# Designing a minibinder against a TerB family protein

The target is a TerB family tellurite resistance protein from Streptosporangiales, possibly just one domain of it. Its site combines a β-strand open to backbone pairing with a neighboring surface of helices and loops.

Target sequence: MTKHAITPQAGILGDTFGCACGVALAGRMPAELHAAENGLCSACLGSAEEELTAGMTRGCPSCAGTGRRREQVTWQLAHAEAEHLITMTIVRGIVAGFDGPFHLSEIADTVRTGLGLTAGRLPVGPRVRDLLLQLQAAGEITMLSAPDELIGTDMVLYRDPQWQRARTLGI

Starting binder, 82 residues: RNSGFSGLSVVLRRRKSKSDERFMELLRRAIIVIRQQVDPDITEEDLRELEEELQGMSEDELLEYLEDLSYEYDIYIEILDV

Folding the sequences together gives this model.
């Protein structure tokens, strides 16, 4: 993996920067663009600090002191939180409450309401879908929806896939 | 947060036998399709402008665009290597 760490370099006239990846950056603007392209905070160039005056620093407010682009940190935390809060036990319990077919959106909405997640940026839909696919692989639910294939077989889209609980085979 | 799209699920198949350019074309098409699903007011001119913007993006920028859409609209997006 290419490592990116942007540091100032001594220059004859003004600020220049270098990156650990080997790129020379001829000013602040090029360094900010390079940082953004590579997941680093553009405000602090990945240093995680803001200098207020000579010798006086604080954690960079733009990235909350992480040195990374704020969206990338927020997404990692949101995924981790969703995995902890939205469990298979919860989804299985919701599915058991349906007598017939159900859509992904119905399970996701029930999770949001039941856990009070309607205001956040948690990836509820993606997490619920992952758990429903695990139930399907375990044979506990059966998918009723046919996919929409939009680019031959290279892109498959479901607008709101539907499942039902698997029937127990009678003996 | 626009949770009204939580049912939308997109799977992209990245073919080992195809070039990186083919995969980037797939990513651009996926972005266009998703934008059409989540933006009822999008015009053909808006889509043309978006297509031009996407042509200037690297693979990493296109992947980040998709990740942003996933979080903004609560959409499942998966890329499978095939």
């Amino acid at each position: 993996m290419t490592k990116h760490a942007i540091t100032p370099q001594a220059g004859i006239l003004g600020d220049t920067f270098g990156c650990a990846c080997g790129v020379a950056l001829a000013g602040r603007m090029p360094a900010e663009l390079h940082a953004a392209e590579n997941g680093l905070c553009s405000a602090c160039l990945g240093s995680a600090e803001e200098e207020l005056t000579a010798g006086m620093t604080r954690g960079c407010p733009s990235c909350a002191g992480t040195g990374r682009r704020r969206e990338q940190v927020t997404w990692q935390l949101a995924h981790a939180e969703a995995e902890h809060l939205i469990t298979m036990t919860i989804v299985r319990g919701i599915v058991a409450g349906f007598d017939g077919p159900f859509h992904l959106s119905e399970i996701a909405d029930t999770v949001r309401t039941g856990l009070g997640l309607t205001a956040g940026r948690l990836p509820v839909g993606p997490r619920v879908r992952d758990l429903l696919l695990q139930l399907q692989a375990a044979g506990e639910i059966t998918m009723l929806s046919a996919p929409d294939e939009l680019i031959g077989t290279d892109m498959v889209l479901y607008r709101d896939p539907q499942w039902q609980r698997a029937r127990t085979l009678g003996i | 947060r626009n949770s009204g799209f939580s049912g939308l699920s997109v799977v992209l198949r990245r073919r080992k036998s195809k070039s990186d350019e083919r995969f980037m074309e797939l990513l651009r098409r996926a972005i266009i399709v998703i934008r059409q699903q989540v933006d009822p007011d999008i015009t053909e001119e808006d889509l043309r402008e978006l297509e031009e913007e996407l042509q200037g993006m690297s693979e990493d920028e296109l992947l980040e665009y998709l990740e942003d859409l996933s979080y903004e609209y609560d959409i499942y997006i998966e890329i499978l290597d095939v």

The binder's first strand pairs with target D154 to Y158. Its third helix lies against target W75, and the following loop and second strand reach target R112 and V124 to R129.

All structures and binding effects here are model predictions, and experiments might show something different. Each trial mutates the working design, the best so far, and is compared with it.

## Trial 1: Y71I

Y71I, in the binder's third helix, is expected to give a stronger binder. Tyrosine rests against target W75 and hydrogen-bonds to its backbone; isoleucine keeps only the nonpolar contact. Binder L26 and A30 also come to touch target M155, suggesting that the smaller side chain lets the binder settle more closely. I71 enters the working design.

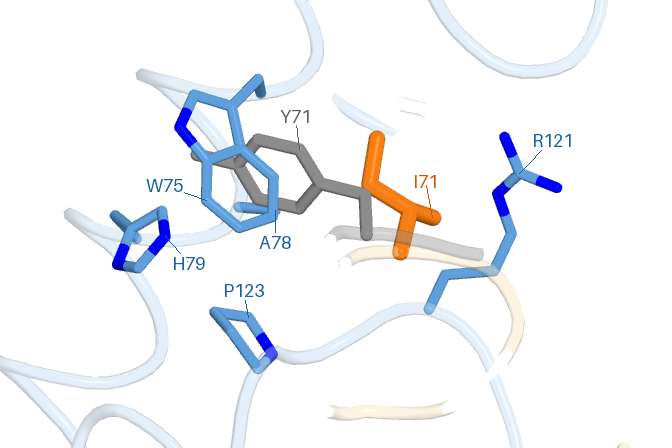
Y71I near target W75, R121 and P123, with the old side chain gray, the new one orange and target residues blue. Dashes in these pictures mark polar contacts in a single prediction; some don't hold up in repeat predictions, and the text doesn't count them.

## Trial 2: R13K + R15Y + D74Y

The calculation strongly disfavors R13K + R15Y + D74Y. On the binder's first strand, K13 loses a hydrogen bond to target T153, and Y15 loses the salt bridge to target D154. In the binder's loop, D74 forms a salt bridge with target R112 and hydrogen-bonds to the backbone of V124 and G125. Tyrosine abandons these for target G120 to P123, and the binder moves. Any of these losses could contribute, and the mutations are discarded.

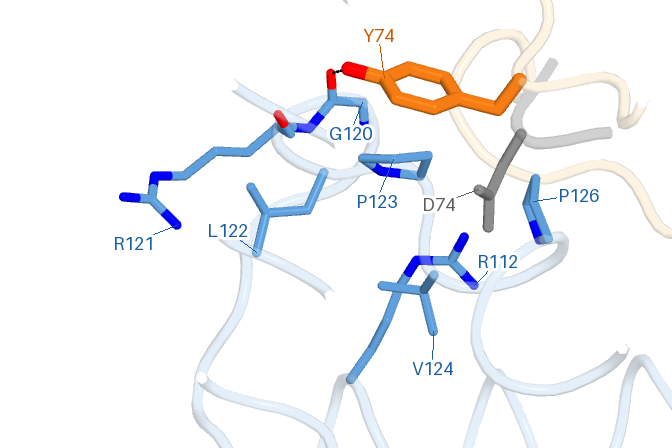
D74Y beside target R112 and G120 to V124.

## Trial 3: R29Q + D74N + Y76D

With R29Q + D74N + Y76D, the design is expected to be a much weaker binder. Q29, in the first helix, keeps target M155 but leaves I151. Uncharged N74 only grazes target R112 and loses aspartate's backbone hydrogen bonds. D76, on the second strand, no longer touches target R129 as tyrosine does. The binder repositions, and the loop's lost anchorage is a plausible but unisolated cause. None of the three is kept.

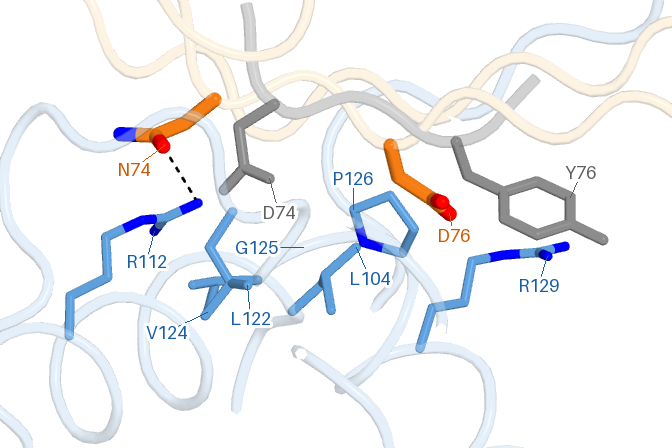
Y76D and D74N near target R112, V124, P126 and R129.

## Trial 4: L80E

L80E is disfavored by the calculation. Neither side chain at this second-strand position has a lasting contact with the target, so direct contacts do not explain the result. The binder does shift, and its D74 slips away from target V124, hinting at an indirect effect. Leucine stays.

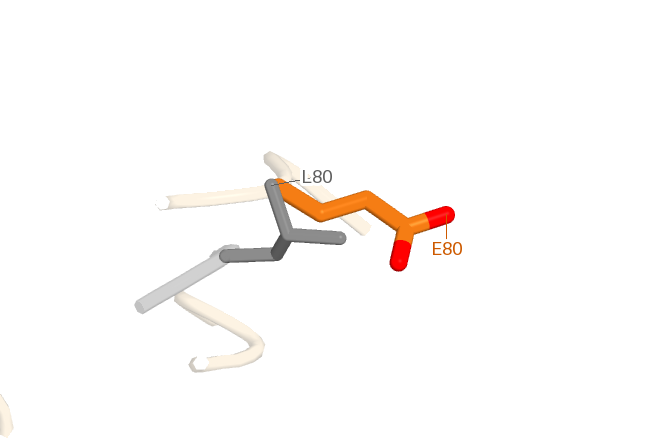
L80E, with no target residue near enough to be drawn.

## Trial 5: I71V + D74T

A much weaker binder is expected from I71V + D74T. The variant cannot be placed reliably on the target, so its contacts are unknown. Valine offers target W75 less nonpolar surface, and threonine lacks the charge that pairs with target R112, but the two effects cannot be separated. The working design is unchanged.

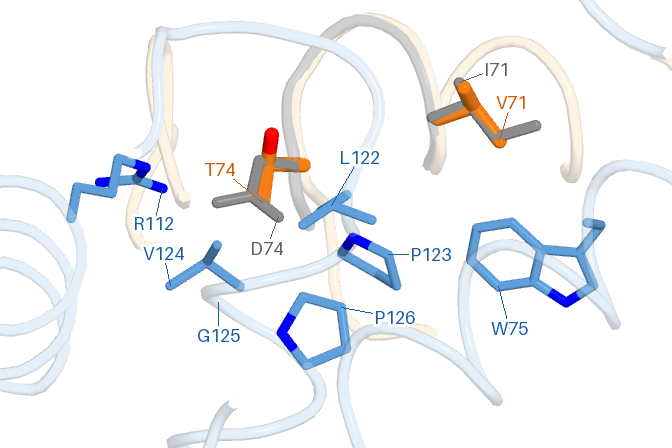
D74T and I71V, laid onto the earlier design's pose, near target W75, R112 and V124.

## Trial 6: S3W + R22K

S3W + R22K leaves predicted binding about the same. Near the binder's N-terminus, serine hardly reaches the target, whereas tryptophan lies against target R112, T118 and A119. Helix position 22 makes no persistent contact with either side chain in this comparison. Extra contact at the rim evidently need not bring a net gain, and the pair is not adopted.

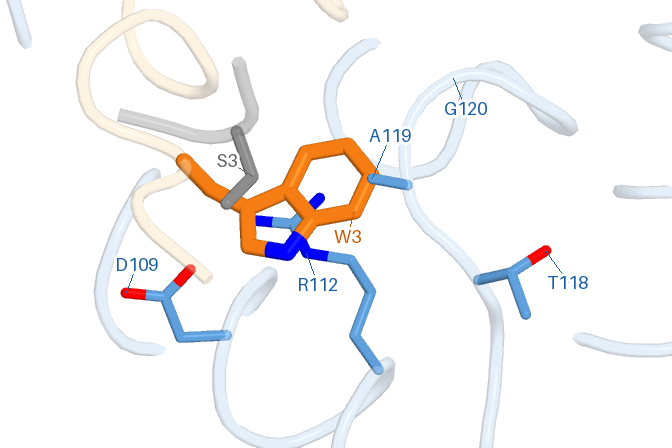
S3W near target R112, T118 and A119, with the old binder laid onto the new pose.

## Trial 7: D74L

On its own, D74L is strongly disfavored by the calculation, which finds no dependable binding arrangement. Leucine is roughly aspartate's size but can neither pair with target R112 nor accept hydrogen bonds from the backbone of V124 and G125. This isolates position 74 and suggests that losing the carboxylate also hurt the tyrosine, asparagine and threonine variants. D74 is retained.

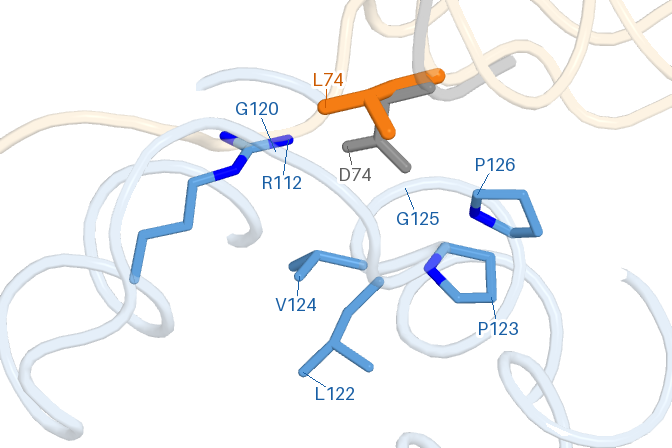
D74L, laid onto the earlier design's pose, beside target R112, V124 and G125.

## Trial 8: Y76R

Y76R is expected to make a far weaker binder. Tyrosine spans target P126 and R129; arginine keeps P126 and gains a salt bridge to target D130, but leaves R129. Binder S6 and R15 also lose hydrogen bonds to target R112 and T153. A positive charge beside R129 may cost more than the new salt bridge returns, and the mutation is dropped.

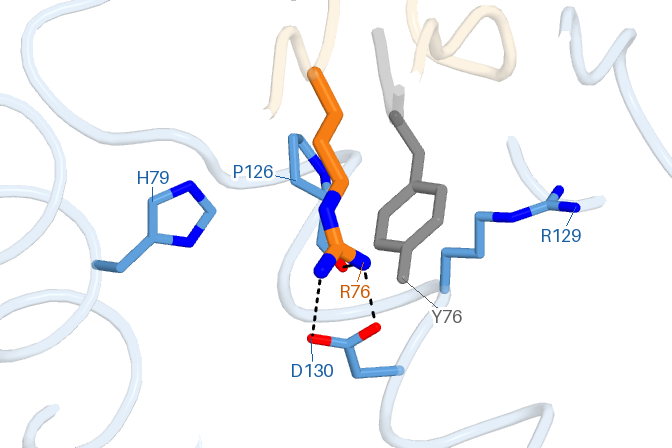
Y76R among target P126, R129 and D130.

## Trial 9: R13V + R15I

The calculation neither favors nor disfavors R13V + R15I. V13 preserves the backbone pairing with target D154, while I15 loses touch with the target. Both arginines' hydrogen bonds to target T153 disappear, as does R15's salt bridge to D154, although binder R29 forms a replacement. These side chains appear dispensable, pointing further toward D74Y as the trouble in trial 2. With no gain, the arginines remain.

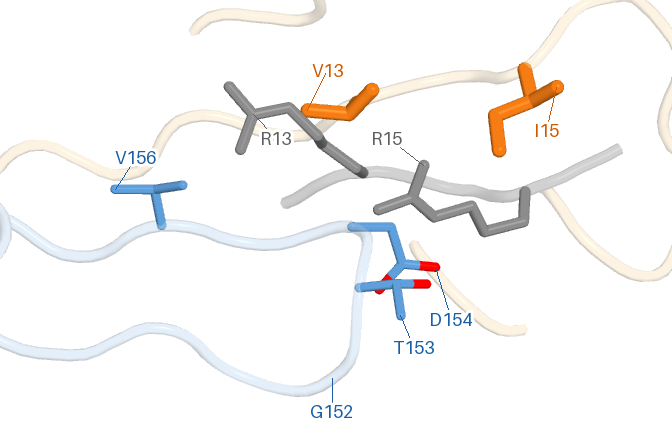
R13V and R15I beside target T153, D154 and V156.

## Trial 10: R29Q + E67R

R29Q + E67R is favored by the calculation. Q29 again keeps target M155 and gives up I151. In the third helix, R67 rests against target W75 as glutamate does, but arginine can also form a cation–π interaction with an aromatic ring. The binder's second strand gains contacts with target T74 and W75. This trial cannot divide the credit, and both mutations join the working design.

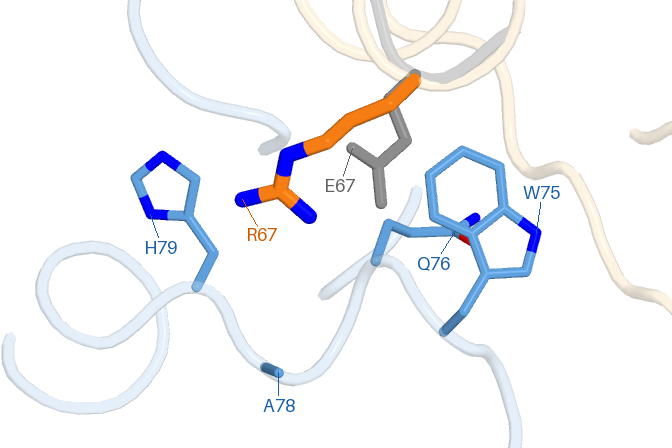
E67R near target W75, Q76 and H79, with the old binder laid onto the new pose.

## Trial 11: Q37N

Shortening a first-helix side chain with Q37N is expected to give a much weaker binder. Glutamine hydrogen-bonds to target R159; with asparagine, no trustworthy complex emerges. The amide is the same but sits one carbon closer to the backbone, so reach probably matters. Q37 stays.

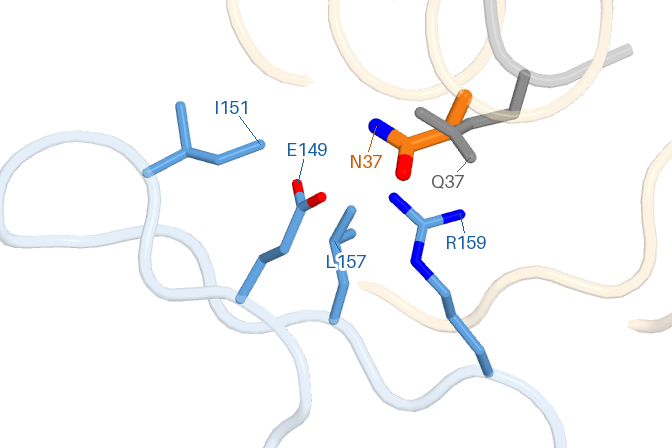
Q37N, laid onto the earlier design's pose, near target L157 and R159.

## Trial 12: R67E

The reversal R67E is disfavored by the calculation. Glutamate still touches target W75, while binder E78 loses its contact with target T74. Because Q29 is present in both designs, this comparison shows a preference for arginine at position 67 itself, perhaps because a cation suits the tryptophan ring better. The working design keeps R67.

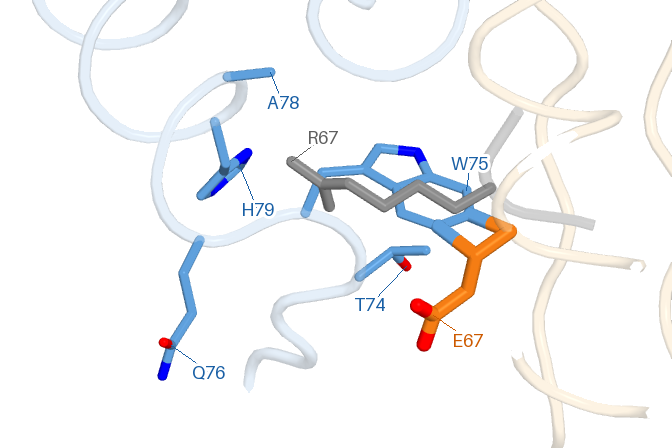
R67E beside target T74, W75 and H79.

## Trial 13: S9I + E78V + L80E

The calculation strongly disfavors S9I + E78V + L80E. On the first strand, I9 keeps serine's contacts with target R129 and Y158 and adds L104 and P161. On the second, V78 trades target T74 and a salt bridge with R69 for P126. E80 loses the contacts that leucine now makes with target A36 and S42. L80E was already unfavorable alone and may be partly responsible. The set is rejected.

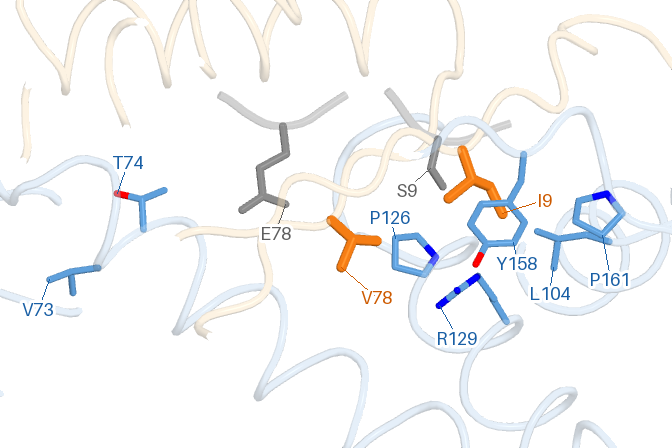
S9I and E78V near target T74, L104, P126, Y158 and P161.

## Trial 14: S9I + R35Y + Y76T

S9I + R35Y + Y76T is expected to produce a stronger binder. I9 again reaches target L104 and P161, a nonpolar patch that should suit isoleucine. T76 leaves target T74 but, unlike aspartate or arginine at this position, holds both P126 and R129. Helix position 35 stays clear of the target before and after. The binder adjusts its placement, bringing its L8 and Q37 against target L157. No mutation can be credited alone, and all three are carried forward.

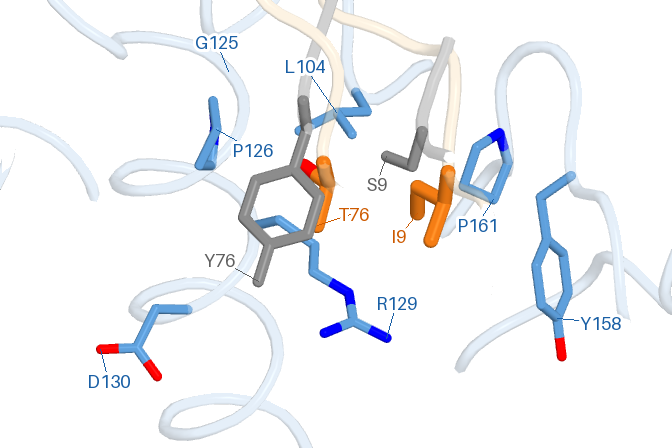
S9I and Y76T near target L104, P126, R129, Y158 and P161.

## Trial 15: R13K

Predicted binding is essentially unchanged by R13K. Lysine, like arginine, lies against target D154 and preserves the backbone hydrogen bonding. Together with the valine variant, this suggests that position 13 contributes mainly through its backbone. R13 remains.

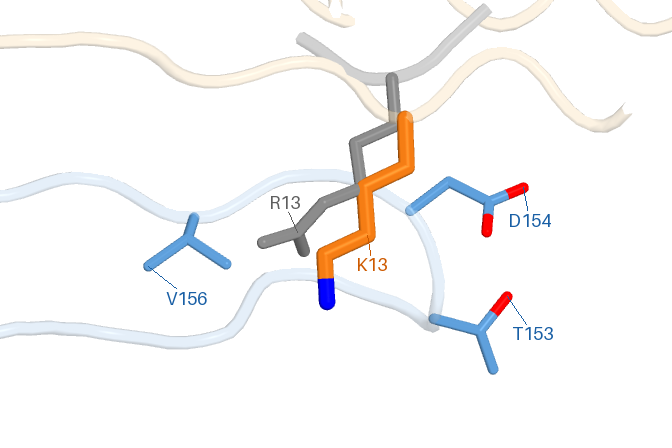
R13K beside target T153, D154 and V156.

## Trial 16: V10Y + L12N

With V10Y + L12N, a far weaker binder is expected, and the model cannot position it with confidence. Binder V10 and L12 both press against target M155 from the first strand. Tyrosine may crowd that space, while asparagine puts a polar group against a nonpolar one; either could disrupt the pairing. Neither is kept.

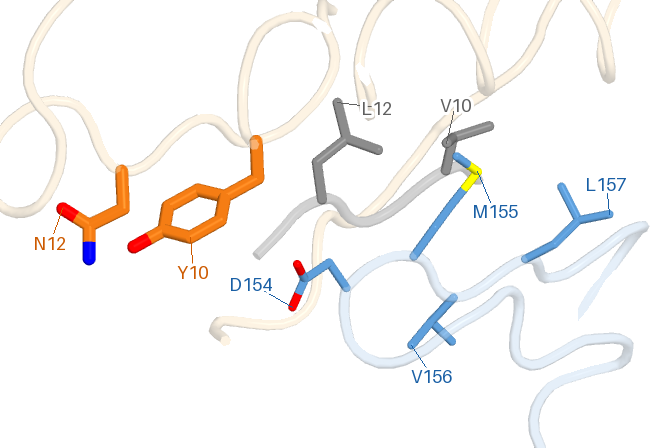
V10Y and L12N, laid onto the earlier design's pose, beside target M155 and L157.

## What the target wants from a binder

The best design comes from trial 14 and carries S9I + R29Q + R35Y + E67R + Y71I + Y76T. Its interface is confidently modelled, and it is expected to be a much stronger binder than the start.

Final sequence: RNSGFSGLIVVLRRRKSKSDERFMELLRQAIIVIYQQVDPDITEEDLRELEEELQGMSEDELLEYLRDLSIEYDITIEILDV

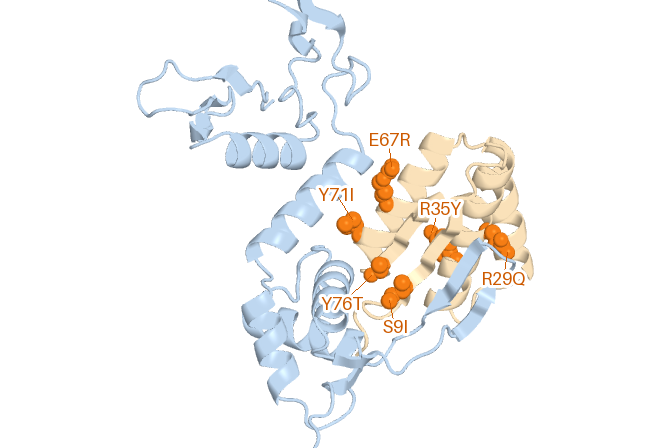
The final complex, with the target pale blue, the binder pale orange and side chains that differ from the start as orange spheres.

The predictions favor a binder strand paired with target D154 to Y158, with aliphatic V10 and L12 against target M155. Binder I9 fits toward target L104 and P161, though its own benefit is not isolated. Single mutations support aspartate at binder position 74 for target R112 and the V124–G125 backbone, glutamine at 37 for target R159, and isoleucine at 71 and arginine at 67 for target W75. Binder position 76 appears to need a neutral side chain, such as threonine or tyrosine, touching target P126 and R129.

Binder positions 3, 13, 15 and 22 look more tolerant. The calculations argue against replacing D74, shortening Q37, placing a charge at 76 or glutamate at 80, and combining bulky and polar replacements beside target M155.